The surface covered by this nanobody lies on an alphaproteobacterial (S)-ureidoglycine aminohydrolase cupin domain-containing protein. It spans several strands, a short helix and neighboring loops, and mixes acidic side chains with aromatic and aliphatic ones. All structures here are computer models, and every effect on binding is a prediction from scoring them, not a measurement.

Target sequence: MDALYFYDVTKLGTPEPGAPVPDRVVEGAPTNKTWEIEVTPDGSVSTGIWEVQGGAWRVVKETWEFCTIIEGESELIEDGKEPRRITVGDSFIMRPGHSYIWRVITPTKKIYVIREDV

Starting nanobody sequence: QLQLVESGGGLVQAGGSLRLSCTASGFLRYMGWFRQGPGKEREFVASISRSGRSTYYADSVKGRFTISRDNAKNTLYLQMNSLKSEDTAVYYCATTSAPDGLTVDEEYYPYWGKGTRVTVSS

Modelled complex:
Amino acid sequence: MDALYFYDVTKLGTPEPGAPVPDRVVEGAPTNKTWEIEVTPDGSVSTGIWEVQGGAWRVVKETWEFCTIIEGESELIEDGKEPRRITVGDSFIMRPGHSYIWRVITPTKKIYVIREDV
Amino acid sequence: QLQLVESGGGLVQAGGSLRLSCTASGFLRYMGWFRQGPGKEREFVASISRSGRSTYYADSVKGRFTISRDNAKNTLYLQMNSLKSEDTAVYYCATTSAPDGLTVDEEYYPYWGKGTRVTVSS
């Protein structure tokens, strides 16, 4: 195994497709694609690239996640708050135990690092 | 190479109960149960998040079936109560590595077991 891995969106393989469960969809028909790049041997940390398009859904976060937006634009909408726009270069943490709406403005791609409780 | 092996299928009378298990050779992420009845297309039964805290059920099994998991044993379960003849099917477990893979569409599960047969007699 090489000492370093460099993320390159132009060299990704076949993604795993996905979509939220119907009762979490807020607008349209959002779908996503996941390129899982690495998972630690105990499964506690995973990292990869994720892309979403086509609507809005309620994110219910069960994991700790750091991510950076690398393409597109979306909004994050906490209950009772004004939308927060996210676009290329934005980095943020999604903490476990919270939910909010992710609304896609243009197809949005992120690099993510997720920590699971194991 | 991830391997999923279902077990616990068998013959049971209507009104009875059965517990299915699915054991994996590696760490499991989002998991689901699907089933295929005689002459029918495969259909969604239930799904569960990596932590086990989020679950989703098909309307036809809601209140009768319970999905659960034991991550220390890399094992997924389906407790089936109040079984009906319509529950007769081959039951499959499936998984995805997507980070929010709690989904109902079988197209979103790239990894599948071979299935275990459940027959509910009248």

Numbering runs sequentially along each chain and follows no antibody scheme. Each variant carries one binder mutation and is compared with the parent sequence, meaning the best design up to that point.

T96S leaves predicted binding about the same. The binder's threonine hydrogen-bonds to target E16, whereas serine only grazes it. Binder Y111 gains a hydrogen bond to the same glutamate, which may make up the difference. The parent sequence keeps T96.

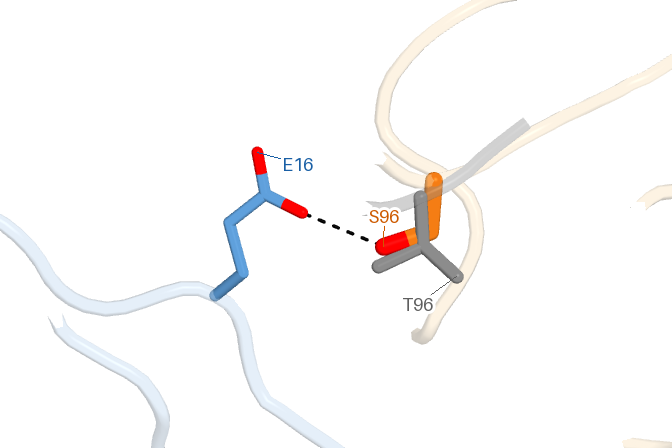
T96S beside target E16, with the old side chain in gray, the new one in orange and target residues in blue. Only one of the repeated predictions is pictured each time, with dashes for its possible hydrogen bonds; the text goes by what most predictions agree on, which may be fewer bonds.

R53Y is neither favored nor disfavored by the calculation. Arginine lies against target E62 and hydrogen-bonds to its backbone. Tyrosine gives up that bond but rests against both target V60 and E62, apparently an even trade, and R53 stays.

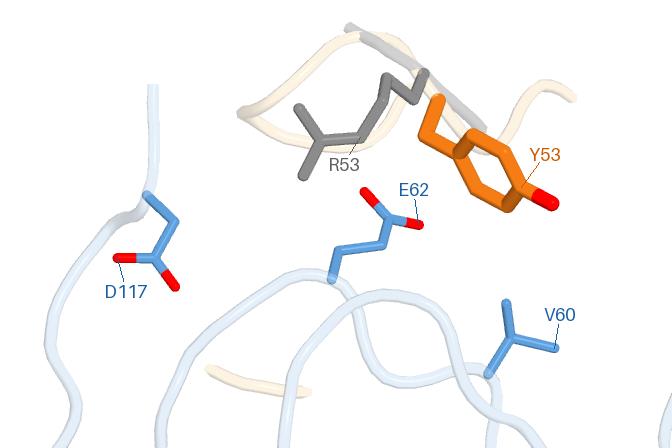
R53Y with target V60, E62 and D117.

With L28T, the score is essentially unchanged. Neither side chain makes lasting contact with the target, and the accompanying loss of packing between binder R53 and target E62 has no evident cost. The mutation is not retained.

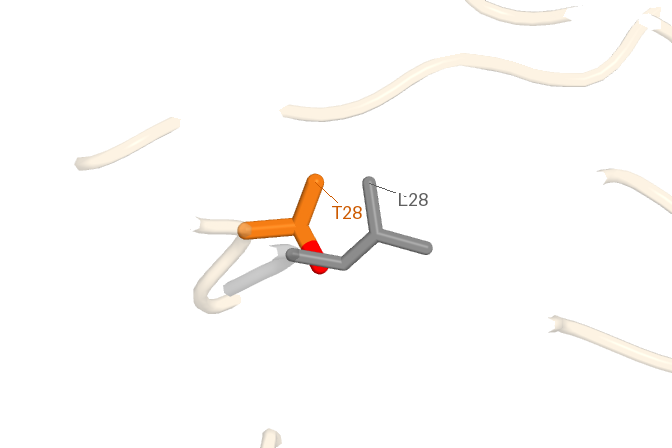
L28T, with no target residue near enough to be drawn.

P110K is expected to make little difference. Lysine preserves proline's contact with target E16 and adds a salt bridge, but binder T96, S97 and A98 each lose a hydrogen bond to that residue. The new charge pair probably just offsets those losses, and P110 remains.

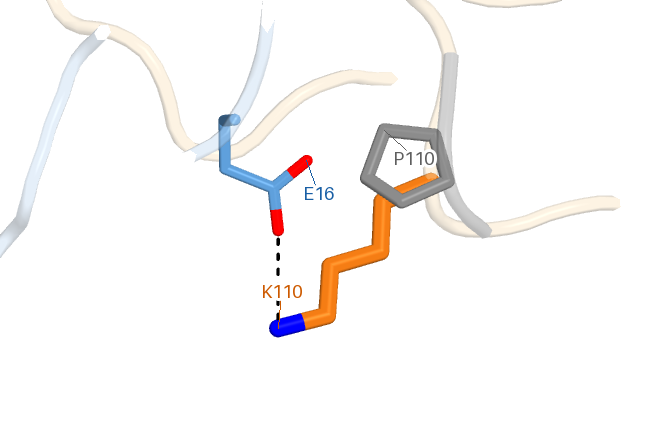
P110K next to target E16.

S51D is predicted to diminish binding. Serine hydrogen-bonds to target E62, while the aspartate variant cannot be placed reliably on the target. A likely cause is that a hydrogen-bond donor has become a negative charge facing another carboxylate. Serine is kept.

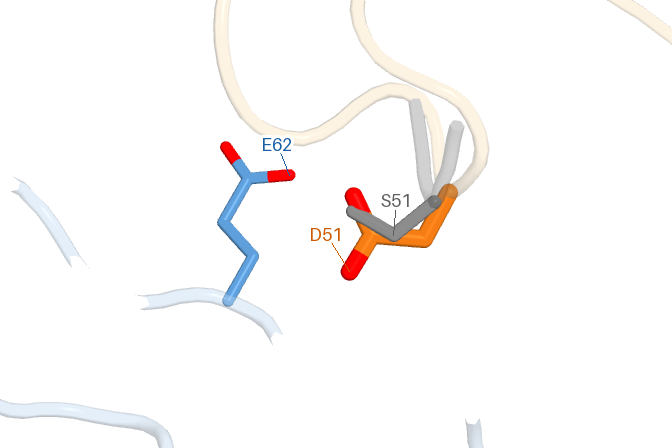
S51D next to target E62.

The S49I variant is far inferior by the score. Binder S49 also hydrogen-bonds to target E62, and with isoleucine the model finds no convincing arrangement of the complex. The branched hydrocarbon cannot replace the hydroxyl's bond and may crowd this polar spot, so S49 stays.

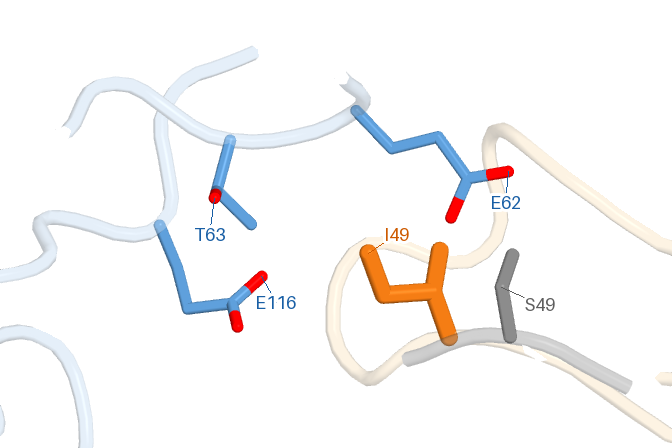
S49I with target E62, T63 and E116.

R50H comes out level with the parent sequence. Binder R50 leans on target E116, and histidine maintains that contact while adding a hydrogen bond. Giving up a positive charge near an acidic loop may cancel the gain. Arginine is retained.

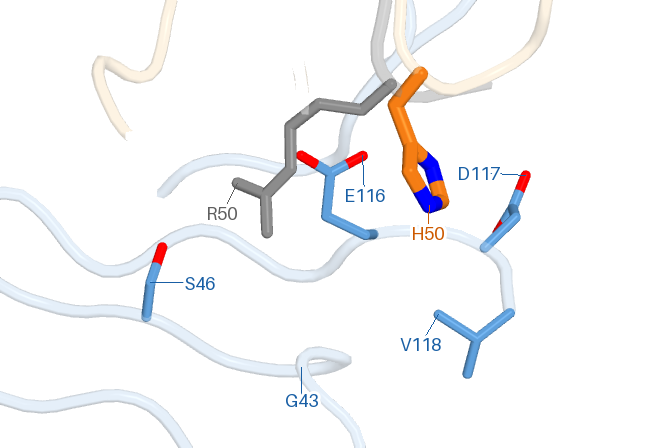
R50H among target G43, S46, E116, D117 and V118.

T96Y is expected to hurt. Threonine supplies a hydrogen bond to target E16, but the tyrosine variant has no dependable placement from which to read contacts. Since serine is tolerated without that bond, the ring's bulk is the more plausible problem. T96 stays.

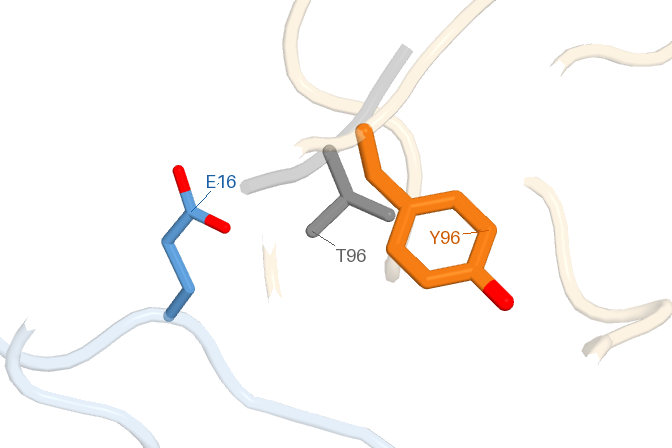
T96Y beside target E16.

The calculation is indifferent to E107L. Glutamate and leucine alike only brush target P17, so neither charge nor hydrophobicity seems to matter much at this peripheral position. The parent sequence is unchanged.

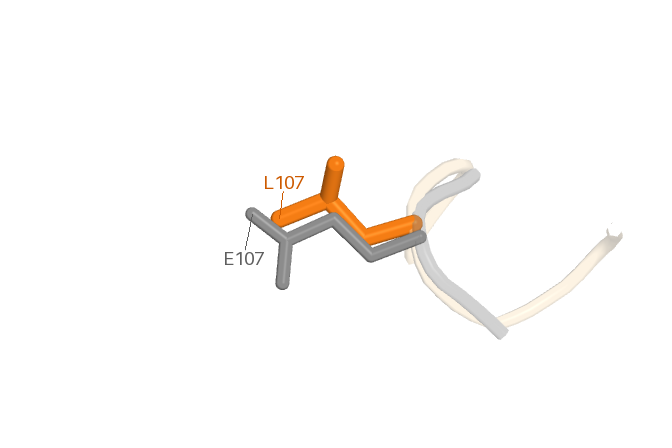
E107L, with no target residue close enough to appear.

Y56G is disfavored by the calculation. Tyrosine lies across target V21, P22 and D23, where the short helix begins, and without it the modelled binding mode becomes uncertain. Glycine removes the packing surface and may also loosen the binder's backbone. Y56 is kept.

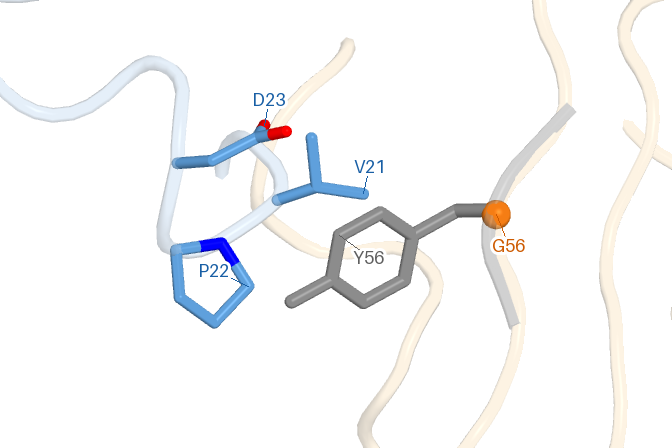
Y56G laid onto the parent's pose, with target V21, P22 and D23.

A98R has no appreciable effect on predicted binding. The backbone hydrogen bond to target E16 survives, and arginine reaches target G18. Elsewhere, binder D100 gains a hydrogen bond to target N32, while binder R53 loses its packing against target E62. These shifts seem to balance, and alanine remains.

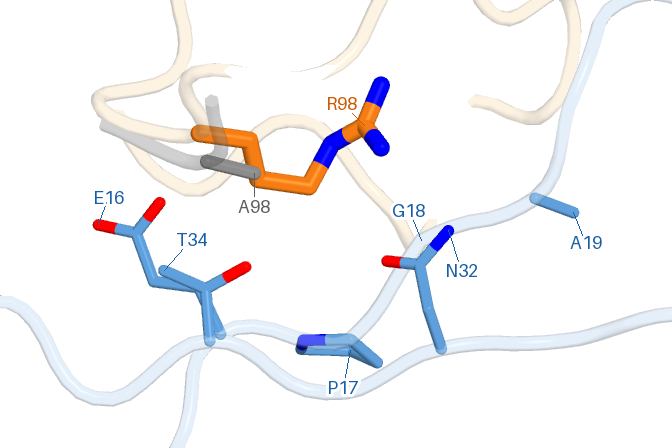
A98R with target E16, P17, G18, A19, N32 and T34.

S49K is predicted to diminish binding sharply. Serine's hydrogen bond to target E62 gives way to a complex that cannot be modelled with confidence. Lysine could in principle pair with the glutamate, so the result suggests that size and geometry matter more here than complementary charge. S49 is retained.

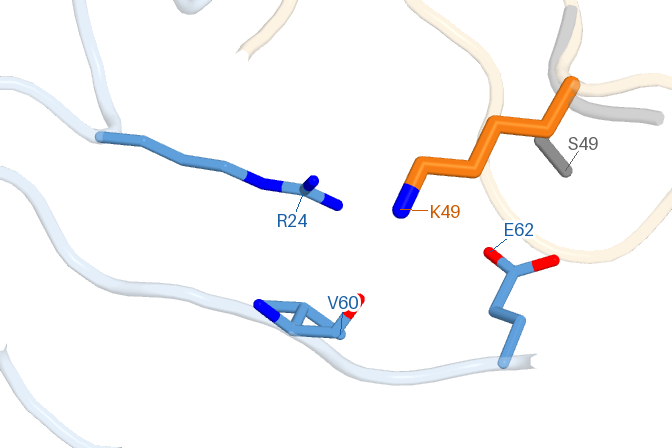
S49K laid onto the parent's pose, with target R24, V60 and E62.

The calculation strongly disfavors S49E. Glutamate replaces the hydroxyl that bonds to target E62 with a like charge, and no trustworthy pose emerges. Repulsion may contribute, but hydrophobic, positive and negative replacements all fare badly, which points to a need for serine's small size and its hydroxyl. Serine stays.

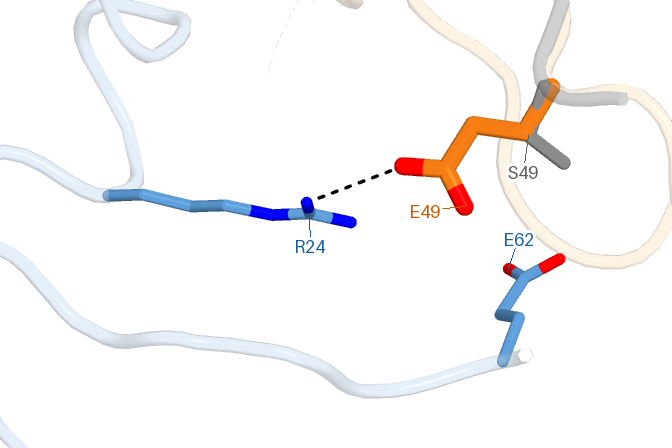
S49E with target R24 and E62.

R29A is inferior by the score. Arginine forms a salt bridge with target E36 that alanine cannot make, and the variant's position on the target is unresolved. That charge pair plausibly helps orient the nanobody, and R29 is kept.

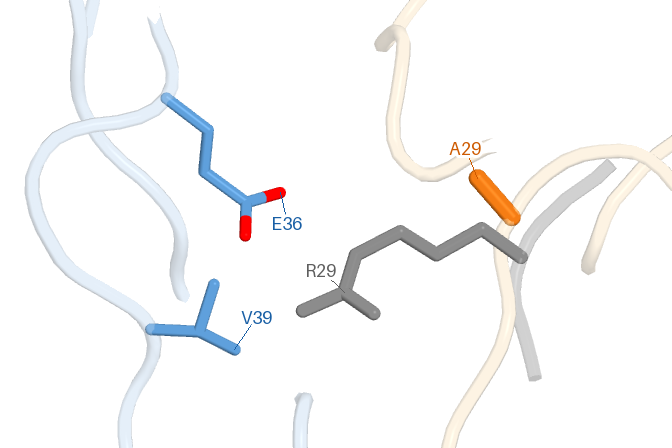
R29A with target E36 and V39.

For R53N, the prediction is about the same as for the parent sequence. Asparagine makes only glancing contact with target E62, losing arginine's packing and its bond to the target backbone. Together with R53Y, this suggests that those contacts contribute little. The mutation is not carried forward.

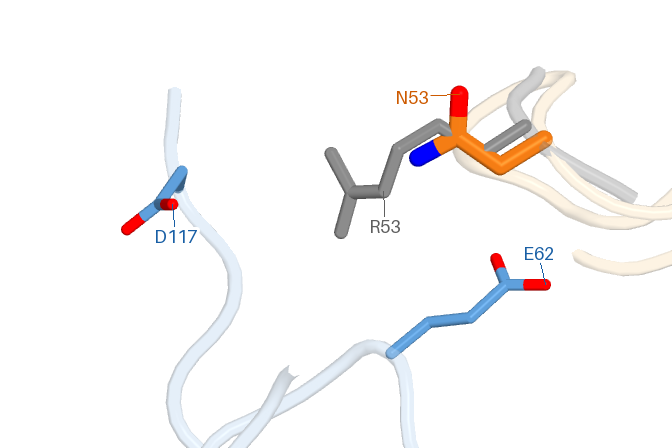
R53N with target E62 and D117.

P99I is predicted to boost binding greatly. Like proline, isoleucine nestles against target T34, W50, Y112 and I114, a largely hydrophobic patch on the strands, and it adds a backbone hydrogen bond to T34. Binder D100 gains a hydrogen bond to target W50 and binder Y111 gains one to target E16, while binder T96, S97 and A98 each lose one to E16. Replacing proline frees a backbone NH and relaxes a constraint on the loop, which may let it settle better while a nonpolar side chain still covers the patch. This variant becomes the parent sequence.

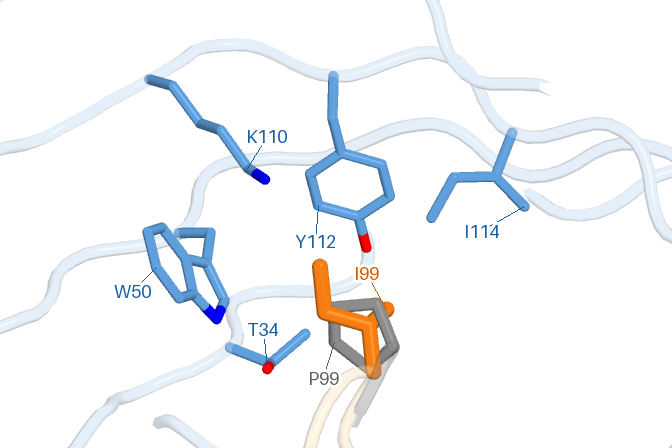
P99I with target T34, W50, K110, Y112 and I114.

On this background, A98F is expected to hurt badly. Alanine lightly touches target E16, P17 and T34. Phenylalanine presses against target G18, but binder I99 loses its backbone bond to T34 and binder L102 loses its packing against target V21. The rigid ring probably displaces the loop. Arginine is tolerated here alongside P99, so size alone is not a sufficient explanation, and shape or the altered loop may matter. A98 stays.

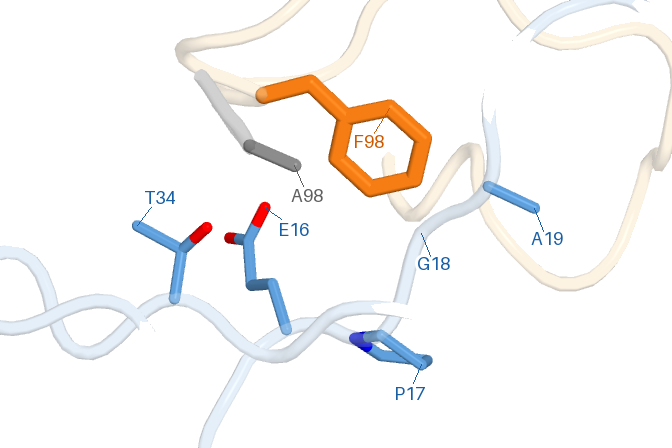
A98F with target E16, P17, G18, A19 and T34.

S97N is superior by the score. Serine's hydrogen bond to target E16 is replaced by one made through the backbone. Binder T96 regains its bond to E16 and binder F27 picks up packing against target V39 and E116, although binder D100 loses its bond to target W50. The local exchange does not clearly explain the gain, which may come from a wider adjustment of the interface. N97 joins I99 in the parent sequence.

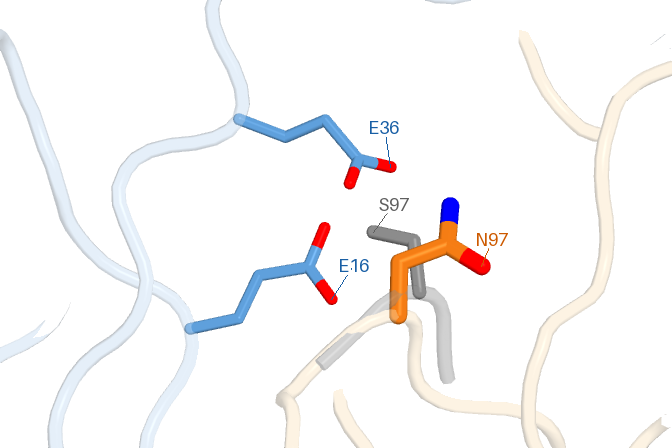
S97N with target E16 and E36.

The calculation favors G101S. Glycine has no persistent contact with the target, whereas serine sits against target G18 and hydrogen-bonds to the backbone of target A19. Binder Y56 gains a hydrogen bond to target R24, and binder D100 a backbone bond to target N32. Packing is lost between binder L102 and target V21, and from binder A98 and Y111 to target E16. A small hydroxyl suits this accessible stretch of target backbone, and replacing glycine may also steady the loop. S101 is carried forward.

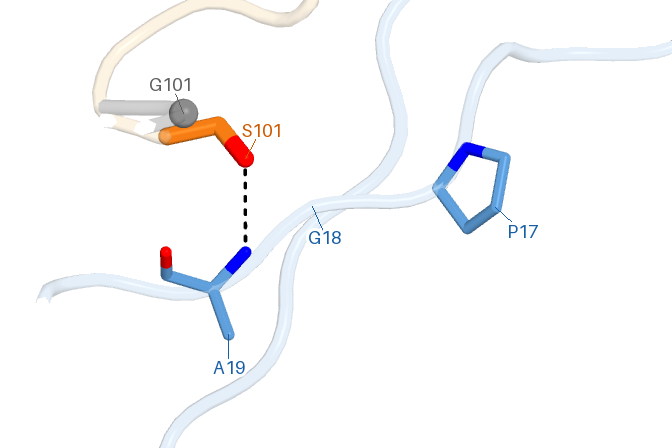
G101S with target P17, G18 and A19.

The best design overall combines P99I, S97N and G101S. It is far superior to the starting nanobody by the score, and its interface is predicted with confidence.

Final sequence: QLQLVESGGGLVQAGGSLRLSCTASGFLRYMGWFRQGPGKEREFVASISRSGRSTYYADSVKGRFTISRDNAKNTLYLQMNSLKSEDTAVYYCATTNAIDSLTVDEEYYPYWGKGTRVTVSS

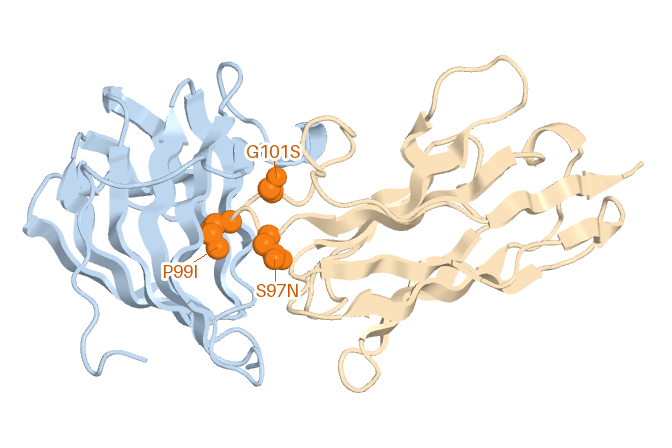
The whole final complex, with the target in pale blue, the binder in pale orange and the side chains of binder N97, I99 and S101 as orange spheres.

For this target, the predictions favor a long binder loop that combines hydrophobic packing with backbone hydrogen bonds. Binder position 99 does much better with isoleucine than with proline: in the final model it covers target T34, W50, Y112 and I114 and bonds through its backbone to target N32, T34 and W50. Asparagine at 97 and a small hydroxyl at 101 are favored along the target stretch from E16 to A19, with alanine sufficient at 98.

Outside that loop, the predictions favor serines at binder positions 49 and 51 to hydrogen-bond with target E62, an aromatic side chain at 56 against target V21 and D23, and arginine at 29 to pair with target E36. The substitutions tried at binder positions 28, 50, 53, 107 and 110 make little difference, even when they add a contact. The changes the calculation advises against are larger side chains at 49 whatever their charge, an acid at 51, bulky rings at 96 or 98, and stripping the side chain from 29 or 56.